# Side-chain recognition in a minibinder for a metal-binding protein

The target is a metal-binding protein from Alphaproteobacteria.

Target sequence: MGVILHVCTTCRAGQPLVEGEPCAGARMGAAIGALAVPEGVTIKPVECLSACKFGPTIALSGPDRWSYLYGPVTEDDAALILDYAAAFAATPDGIVPWRERPSLFRKNVIARLPAPETTT

Starting minibinder: GRIFRYVVYFRYRGRDERLELDYTFPDDEDENVNNRELVWYLLYEEGFDPNDFYIIDFYFRRIQ

Folding the sequences together gives this model.
């Protein structure tokens, strides 16, 4: 089962919108979209993750996994983000070993959510 | 490497617990990290189920 990398594509990172120019989130989304997608990862652009003051932001989620929201991240981080998404996909529970986490993913954690429960 | 001692107070499966955990930052790791996430990870690494623990508070200091 695959994991989902949500990418906020509308975040301005505190900058004014400039007509004809992409915002920080759109540039990040374009940079990610220009790279090969790792096996087991689906990229889903989203309008907003409601974390704009930490933006640009991404989220990682998947079956039976803790989910993580990260920010700030930028277009320069695109390859690192996809590599980390692949590492996340390789875990059974969403918890990447600490020393395997790039500095970005040790510093810029916004939130963590437990795996959804199945209620009978 | 740089060694930090974390003193963690947490509730686990109905009991209040206290644990001291040392973490060594390698020379190539920046010690400017999310310390609550590191403490959370260290509890997980010690074998506590993260669905069952709740961190009440922690503090830390560099010891080397």
């Amino acid at each position: 089962m695959g994991v989902i990398l949500h990418v906020c594509t509308t975040c301005r990172a505190g900058q004014p919108l400039v007509e004809g120019e992409p915002c920080a989130g759109a540039r990040m989304g374009a940079a990610i979209g220009a790279l090969a997608v790792p096996e087991g990862v689906t990229i889903k652009p989203v309008e907003c993750l409601s974390a704009c003051k930490f933006g640009p932001t991404i989220a990682l989620s998947g079956p039976d996994r803790w989910s993580y929201l990260y920010g700030p991240v930028t277009e320069d981080d695109a390859a690192l983000i996809l590599d980390y998404a692949a590492a996340f996909a390789a875990t059974p529970d969403g918890i990447v070993p600490w020393r395997e986490r790039p500095s970005l993913f040790r510093k810029n954690v916004i939130a963590r959510l437990p795996a959804p429960e199945t209620t009978t | 490497g740089r060694i930090f001692r974390y003193v963690v107070y947490f509730r686990y499966r109905g009991r209040d617990e206290r644990l001291e955990l040392d973490y060594t930052f390698p020379d190539d790791e920046d010690e400017n990290v999310n310390n609550r996430e590191l403490v959370w990870y260290l509890l997980y690494e010690e074998g506590f189920d993260p669905n069952d623990f709740y961190i009440i508070d922690f503090y830390f200091r560099r010891i080397q």

None of these binders has been made or assayed, so all structures and effects on binding are predictions.

## R36D/W40F

R36D/W40F is predicted to improve affinity for the target. Both positions lie in the binder's helix. Phe40 packs against target Trp66, Ile95 and Arg112, as the larger tryptophan did. Arg36 had no steady contact, whereas Asp36 grazes target Arg112, and a negative charge may suit that neighbor better. Neither mutation can be credited separately. This mutant becomes the reference, the best design so far and the basis for further mutations.

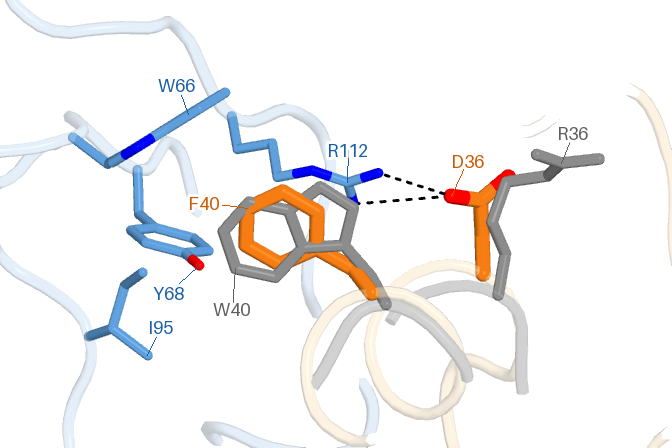
R36D/W40F beside target Trp66, Tyr68, Ile95 and Arg112, with old side chains in gray, new ones in orange and target residues in blue. Only one of the repeated predictions is pictured each time, with dashes for its possible hydrogen bonds; only those that persist from model to model count as bonds in the text.

## D36Y/E37I

The D36Y/E37I mutant is predicted to bind far worse. In the reference, binder Glu37 forms salt bridges with target Arg101 and Arg112, hydrogen-bonds to Tyr68 and packs against Tyr68, Trp98 and Val109. Isoleucine cannot supply the polar interactions, and Tyr36 removes the neighboring negative charge. No reliable binding pose emerges, so this explanation rests on the old contacts alone.

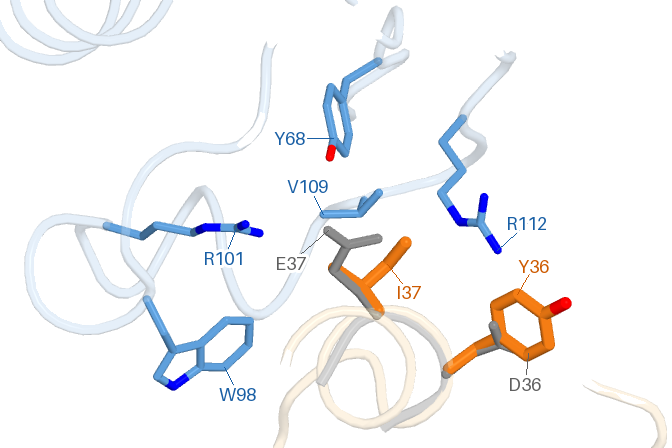
D36Y/E37I with target Tyr68, Trp98, Arg101, Val109 and Arg112.

## Y23M/F40V/Y41W

In the model, Y23M/F40V/Y41W sharply reduces binding. Tyr23, on the binder's second strand, packed against and hydrogen-bonded to target Trp98, which methionine only brushes. Val40 retains target Arg112 but loses Trp66 and Ile95. In the helix, Trp41 preserves the tyrosine's packing on target Ile95, Pro97 and Trp98. The binder's loop also loses contacts at Val33 and Asn34. The loss of aromatic rings at 23 and 40 is a plausible cause.

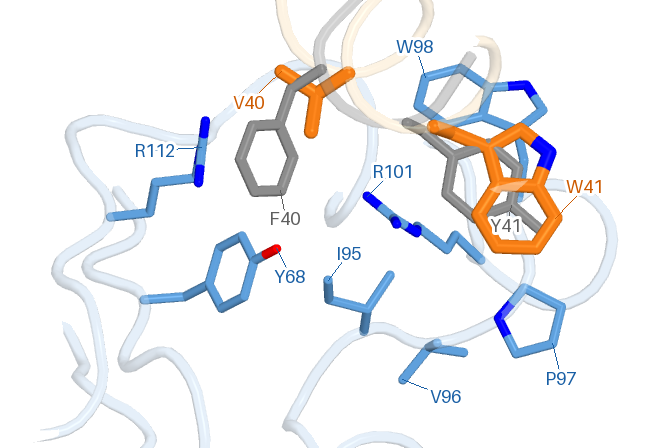
F40V and Y41W with target Tyr68, Ile95, Val96, Pro97, Trp98, Arg101 and Arg112.

## E37Q/F40Q

E37Q/F40Q is expected to weaken affinity. Binder Gln37 resembles glutamate in shape and still packs on target Trp98 and Val109, but the salt bridges and the Tyr68 hydrogen bond disappear. Gln40 hydrogen-bonds to target Arg112 while giving up Trp66 and Ile95. Charge and nonpolar packing are lost together, and either could account for the result.

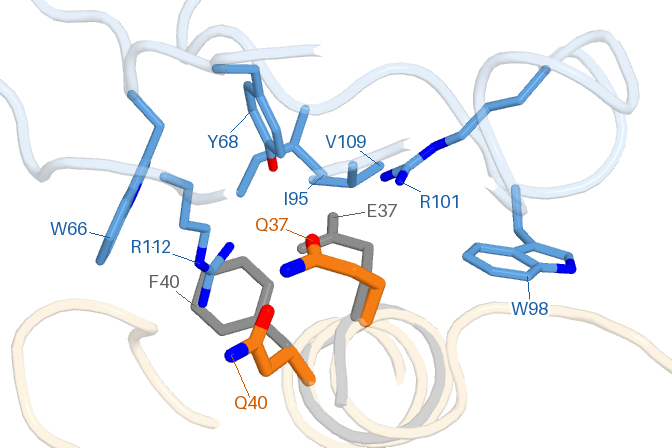
E37Q/F40Q with target Trp66, Tyr68, Ile95, Trp98, Arg101, Val109 and Arg112.

## Y41A/I55Q

The Y41A/I55Q mutant binds worse in the prediction. Binder Tyr41 covered target Ile95, Pro97 and Trp98, while alanine reaches only Trp98. On the binder's third strand, Gln55 loses the isoleucine's marginal contact with target Arg112. The missing ring seems the likelier cause, and a new hydrogen bond from binder Glu45 to the backbone of target Trp98 evidently does not compensate.

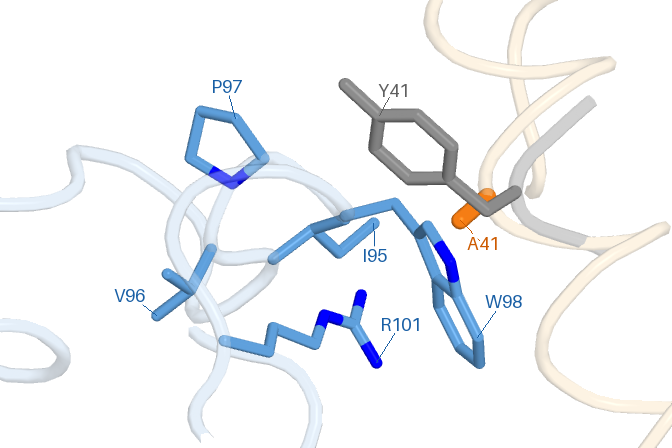
Y41A with target Ile95, Val96, Pro97, Trp98 and Arg101.

## Y44K

Y44K leaves computed binding about as it was. Tyr44, in the binder's helix, hydrogen-bonded to target Asp93 and packed against it and Ile95. Lysine forms a salt bridge with Asp93 and still packs on Ile95. A long side chain with a suitable polar tip appears to be enough here. The reference keeps Tyr44.

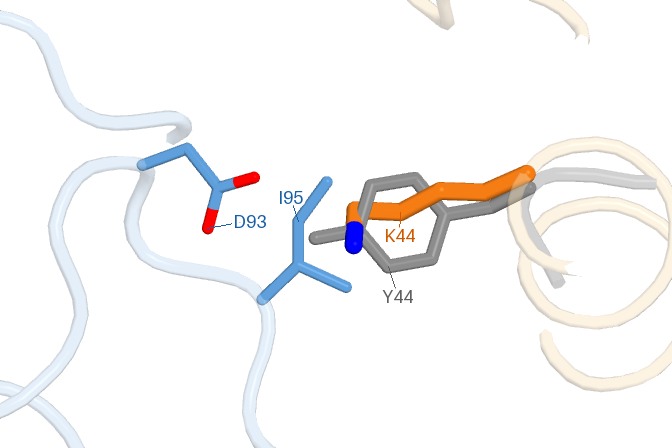
Y44K with target Asp93 and Ile95.

## N34I

N34I is predicted to lower affinity. Asn34, in the loop before the binder's helix, made a backbone-to-backbone hydrogen bond with target Arg106, and both packed on Val109 and hydrogen-bonded to its backbone. Ile34 has no steady contact, and neighboring Val33 loses target Trp98. Since even the backbone bond goes, the branched, nonpolar side chain may disturb the placement of the loop.

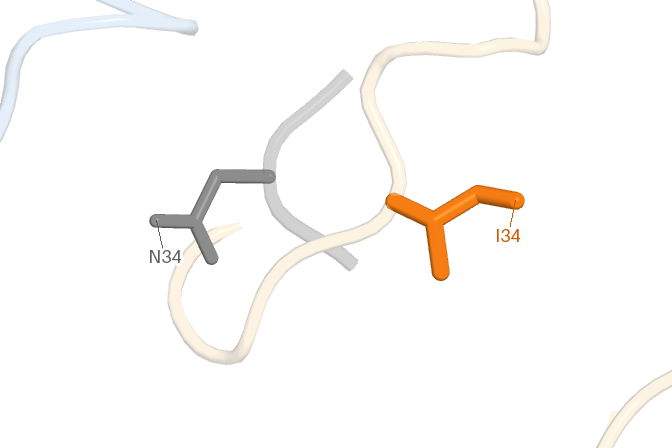
N34I, with the old binder laid onto the new pose and no target residue near enough to draw.

## F40S

The F40S mutant is expected to bind the target worse. Serine loses the ring's packing on target Trp66 and Ile95 and scarcely reaches Arg112. As a single mutation, it isolates position 40 and suggests that covering this largely nonpolar patch matters.

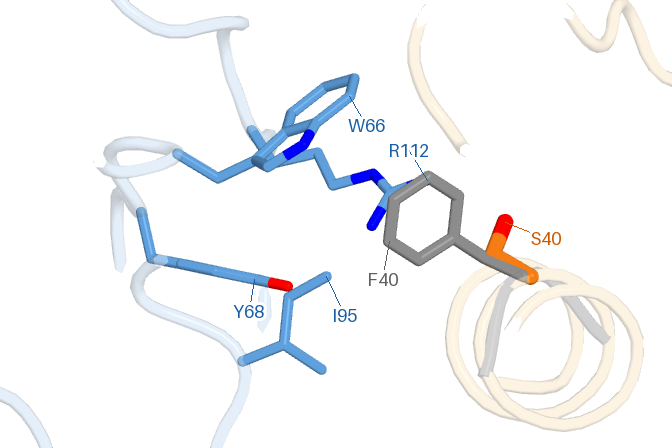
F40S with target Trp66, Tyr68, Ile95 and Arg112.

## F40D

The modelled effect of F40D is to reduce binding. Binder Asp40 gains a salt bridge with target Arg112 but leaves Trp66 and Ile95, and binder Glu37 loses its hold on target Tyr68. The ion pair apparently cannot repay these losses, perhaps because Glu37 already pairs with that arginine.

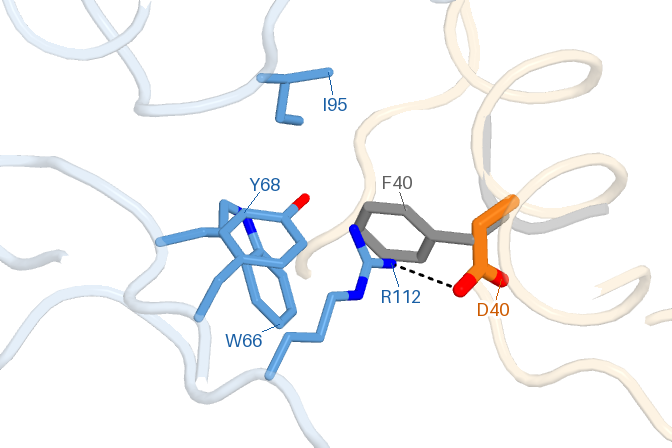
F40D with target Trp66, Tyr68, Ile95 and Arg112.

## F40R/P50Y

F40R/P50Y greatly weakens predicted affinity. Binder Arg40 abandons target Trp66 and Ile95 and brings a like charge close to Arg112. In the loop after the helix, Tyr50 retains the proline's packing on Trp66 and Ile95 and adds a hydrogen bond to target Tyr68. Elsewhere, binder Tyr23 and Asn34 lose hydrogen bonds. Repulsion and lost packing at 40 probably contribute, although Tyr50 cannot be judged on its own.

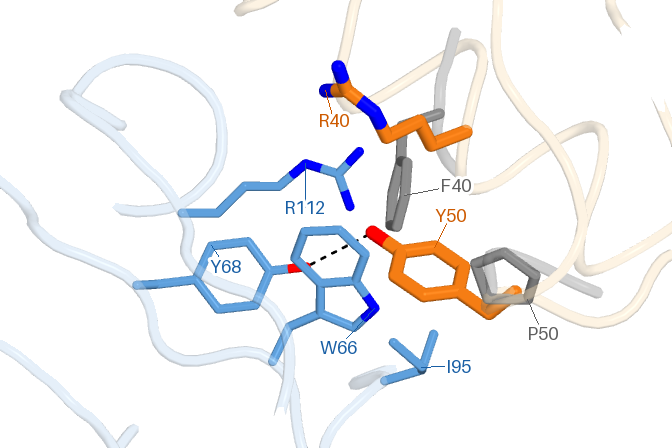
F40R/P50Y with target Trp66, Tyr68, Ile95 and Arg112.

## P26L

The P26L mutant is predicted to bind the target better. Pro26, in the loop after the binder's second strand, had no steady contact, whereas leucine packs on target Arg99. Arginine offers a hydrocarbon stem as well as a charge, and covering it may explain the gain. This mutant becomes the reference.

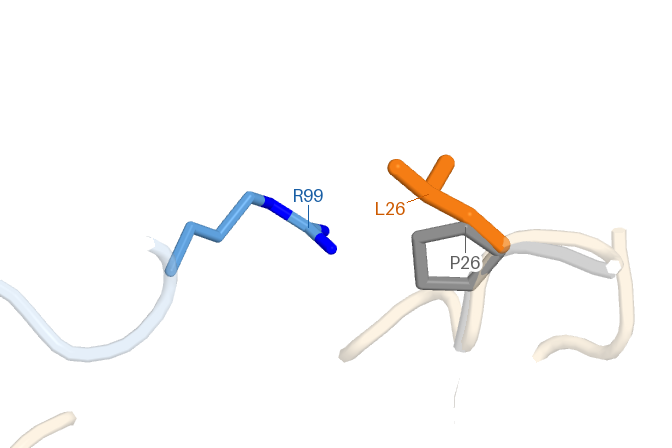
P26L with target Arg99.

## E29A/E37P/Y41I

E29A/E37P/Y41I cuts computed binding severely. Alanine removes the acid that paired the binder's loop with target Arg99 and Arg106. Proline removes the charge that engaged target Arg101 and Arg112 and may distort the helix, while isoleucine replaces the ring that lay on target Ile95, Pro97 and Trp98. The mutant has no dependable pose, and the loss cannot be divided among the mutations.

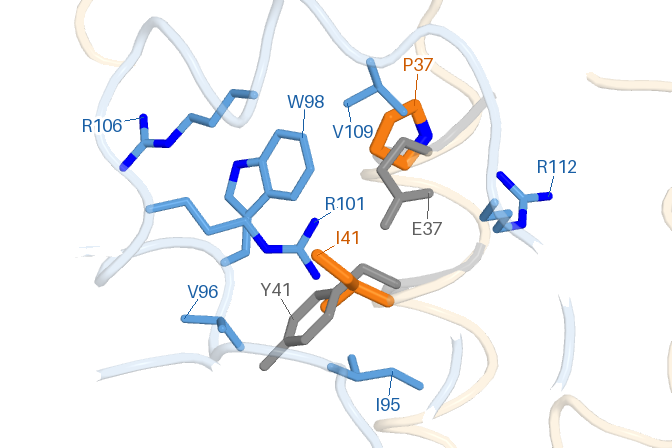
E37P and Y41I, with the mutant laid onto the reference pose, near target Ile95, Val96, Trp98, Arg101, Arg106, Val109 and Arg112.

## Y9F/E17M

Y9F/E17M leaves predicted affinity essentially unchanged. These positions, on the binder's first and second strands, make no steady contact with the target before or after mutation, which fits the neutral result. The reference stays the same.

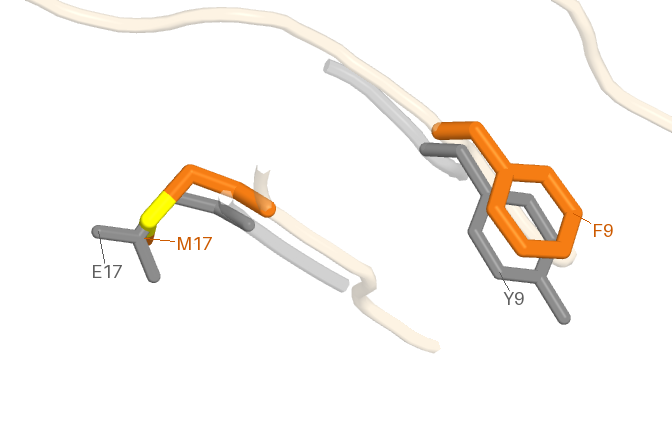
Y9F/E17M, with no target residue close enough to be shown.

## N32D/N34Q/Y44E

The N32D/N34Q/Y44E mutant is expected to bind much worse. In the binder's loop, Asp32 only grazes target Lys107, on which asparagine packed. The longer Gln34 keeps the backbone bond to target Arg106 but loses the hydrogen bond to Val109. Glu44 loses target Asp93, plausibly through charge repulsion, and hardly reaches Ile95. Binder Tyr41 also slips from target Ile95 and Pro97, so the damage extends beyond the mutated residues.

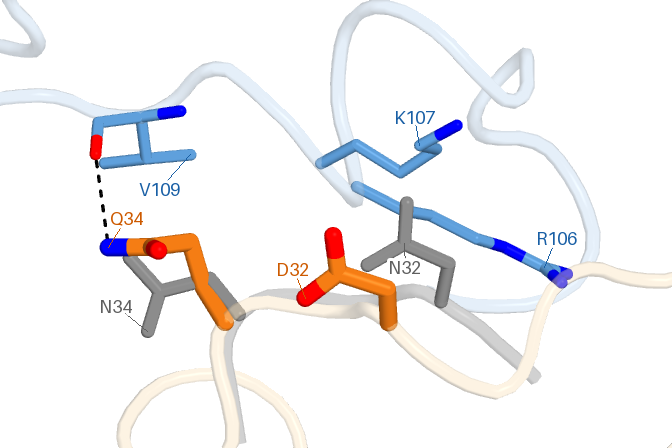
N32D and N34Q with target Arg106, Lys107 and Val109.

## Y9F/Y23W/D30S

In the model, Y9F/Y23W/D30S strengthens binding. Binder Trp23 packs on target Trp98 and Arg99 without the hydrogen bonds that tyrosine made to them, and binder Tyr41 gains a hydrogen bond to the backbone of Trp98. Phe9 remains out of contact, and Ser30, in the loop, drops the aspartate's faint contact with target Ser103. The broader ring at 23 is a reasonable explanation, but it is not tested alone. This mutant becomes the reference.

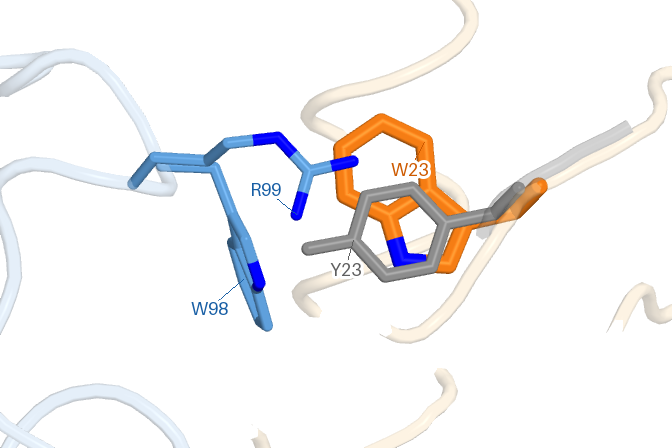
Y23W with target Trp98 and Arg99.

## F40E

F40E is predicted to weaken affinity. Like aspartate, glutamate forms a salt bridge with target Arg112 but loses Trp66 and Ile95, and binder Glu37 again parts from target Tyr68. The longer acid appears to be no substitute for the ring either.

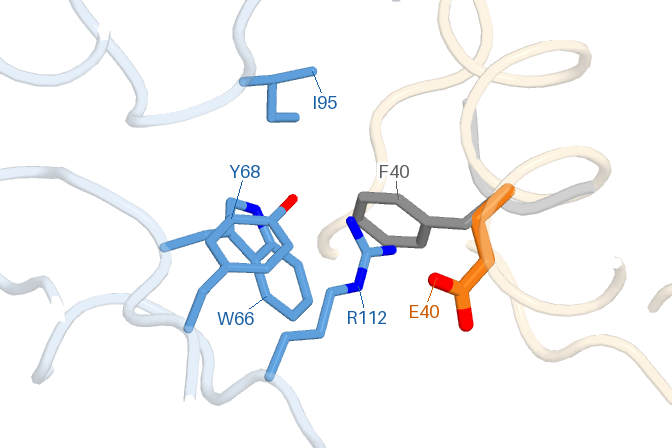
F40E with target Trp66, Tyr68, Ile95 and Arg112.

## The resulting design

The best design carries Y9F/Y23W/P26L/D30S/R36D/W40F. It is predicted to bind far better than the starting minibinder, and its interface is modelled with confidence.

Final sequence: GRIFRYVVFFRYRGRDERLELDWTFLDDESENVNNDELVFYLLYEEGFDPNDFYIIDFYFRRIQ

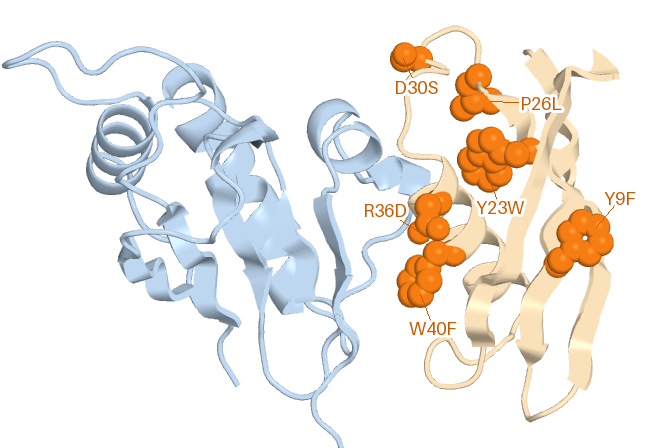
The whole final complex, with the target in pale blue, the binder in pale orange and side chains that differ from the start as orange spheres.

## What the target asks of a binder

The predictions favor a helix that combines aromatic packing with well-placed negative charge. Binder position 40 is best served by an aromatic ring spanning target Trp66, Ile95 and Arg112, and position 41 appears to need one across Ile95, Pro97 and Trp98. Between the nearby arginines, binder Glu37 bridges target Arg101 and Arg112 and bonds to Tyr68, while binder Asp36 also pairs with Arg112 in the final model. Every mutant that replaces Glu37 fares worse, though each carries other changes. Position 44 accepts tyrosine or lysine opposite target Asp93.

Outside the helix, the models favor Asn34 for hydrogen bonds to the target's backbone at Arg106 and Val109, and Leu26 for packing on target Arg99. The best design also places binder Trp23 against target Trp98 and Arg99, and retains Glu29 opposite Arg99 and Arg106.

The predictions argue against small, polar or charged residues at 40, isoleucine at 34, and probably an acid at 44. Above all, they disfavor trading the ring at 40 for a salt bridge, even with an arginine in reach.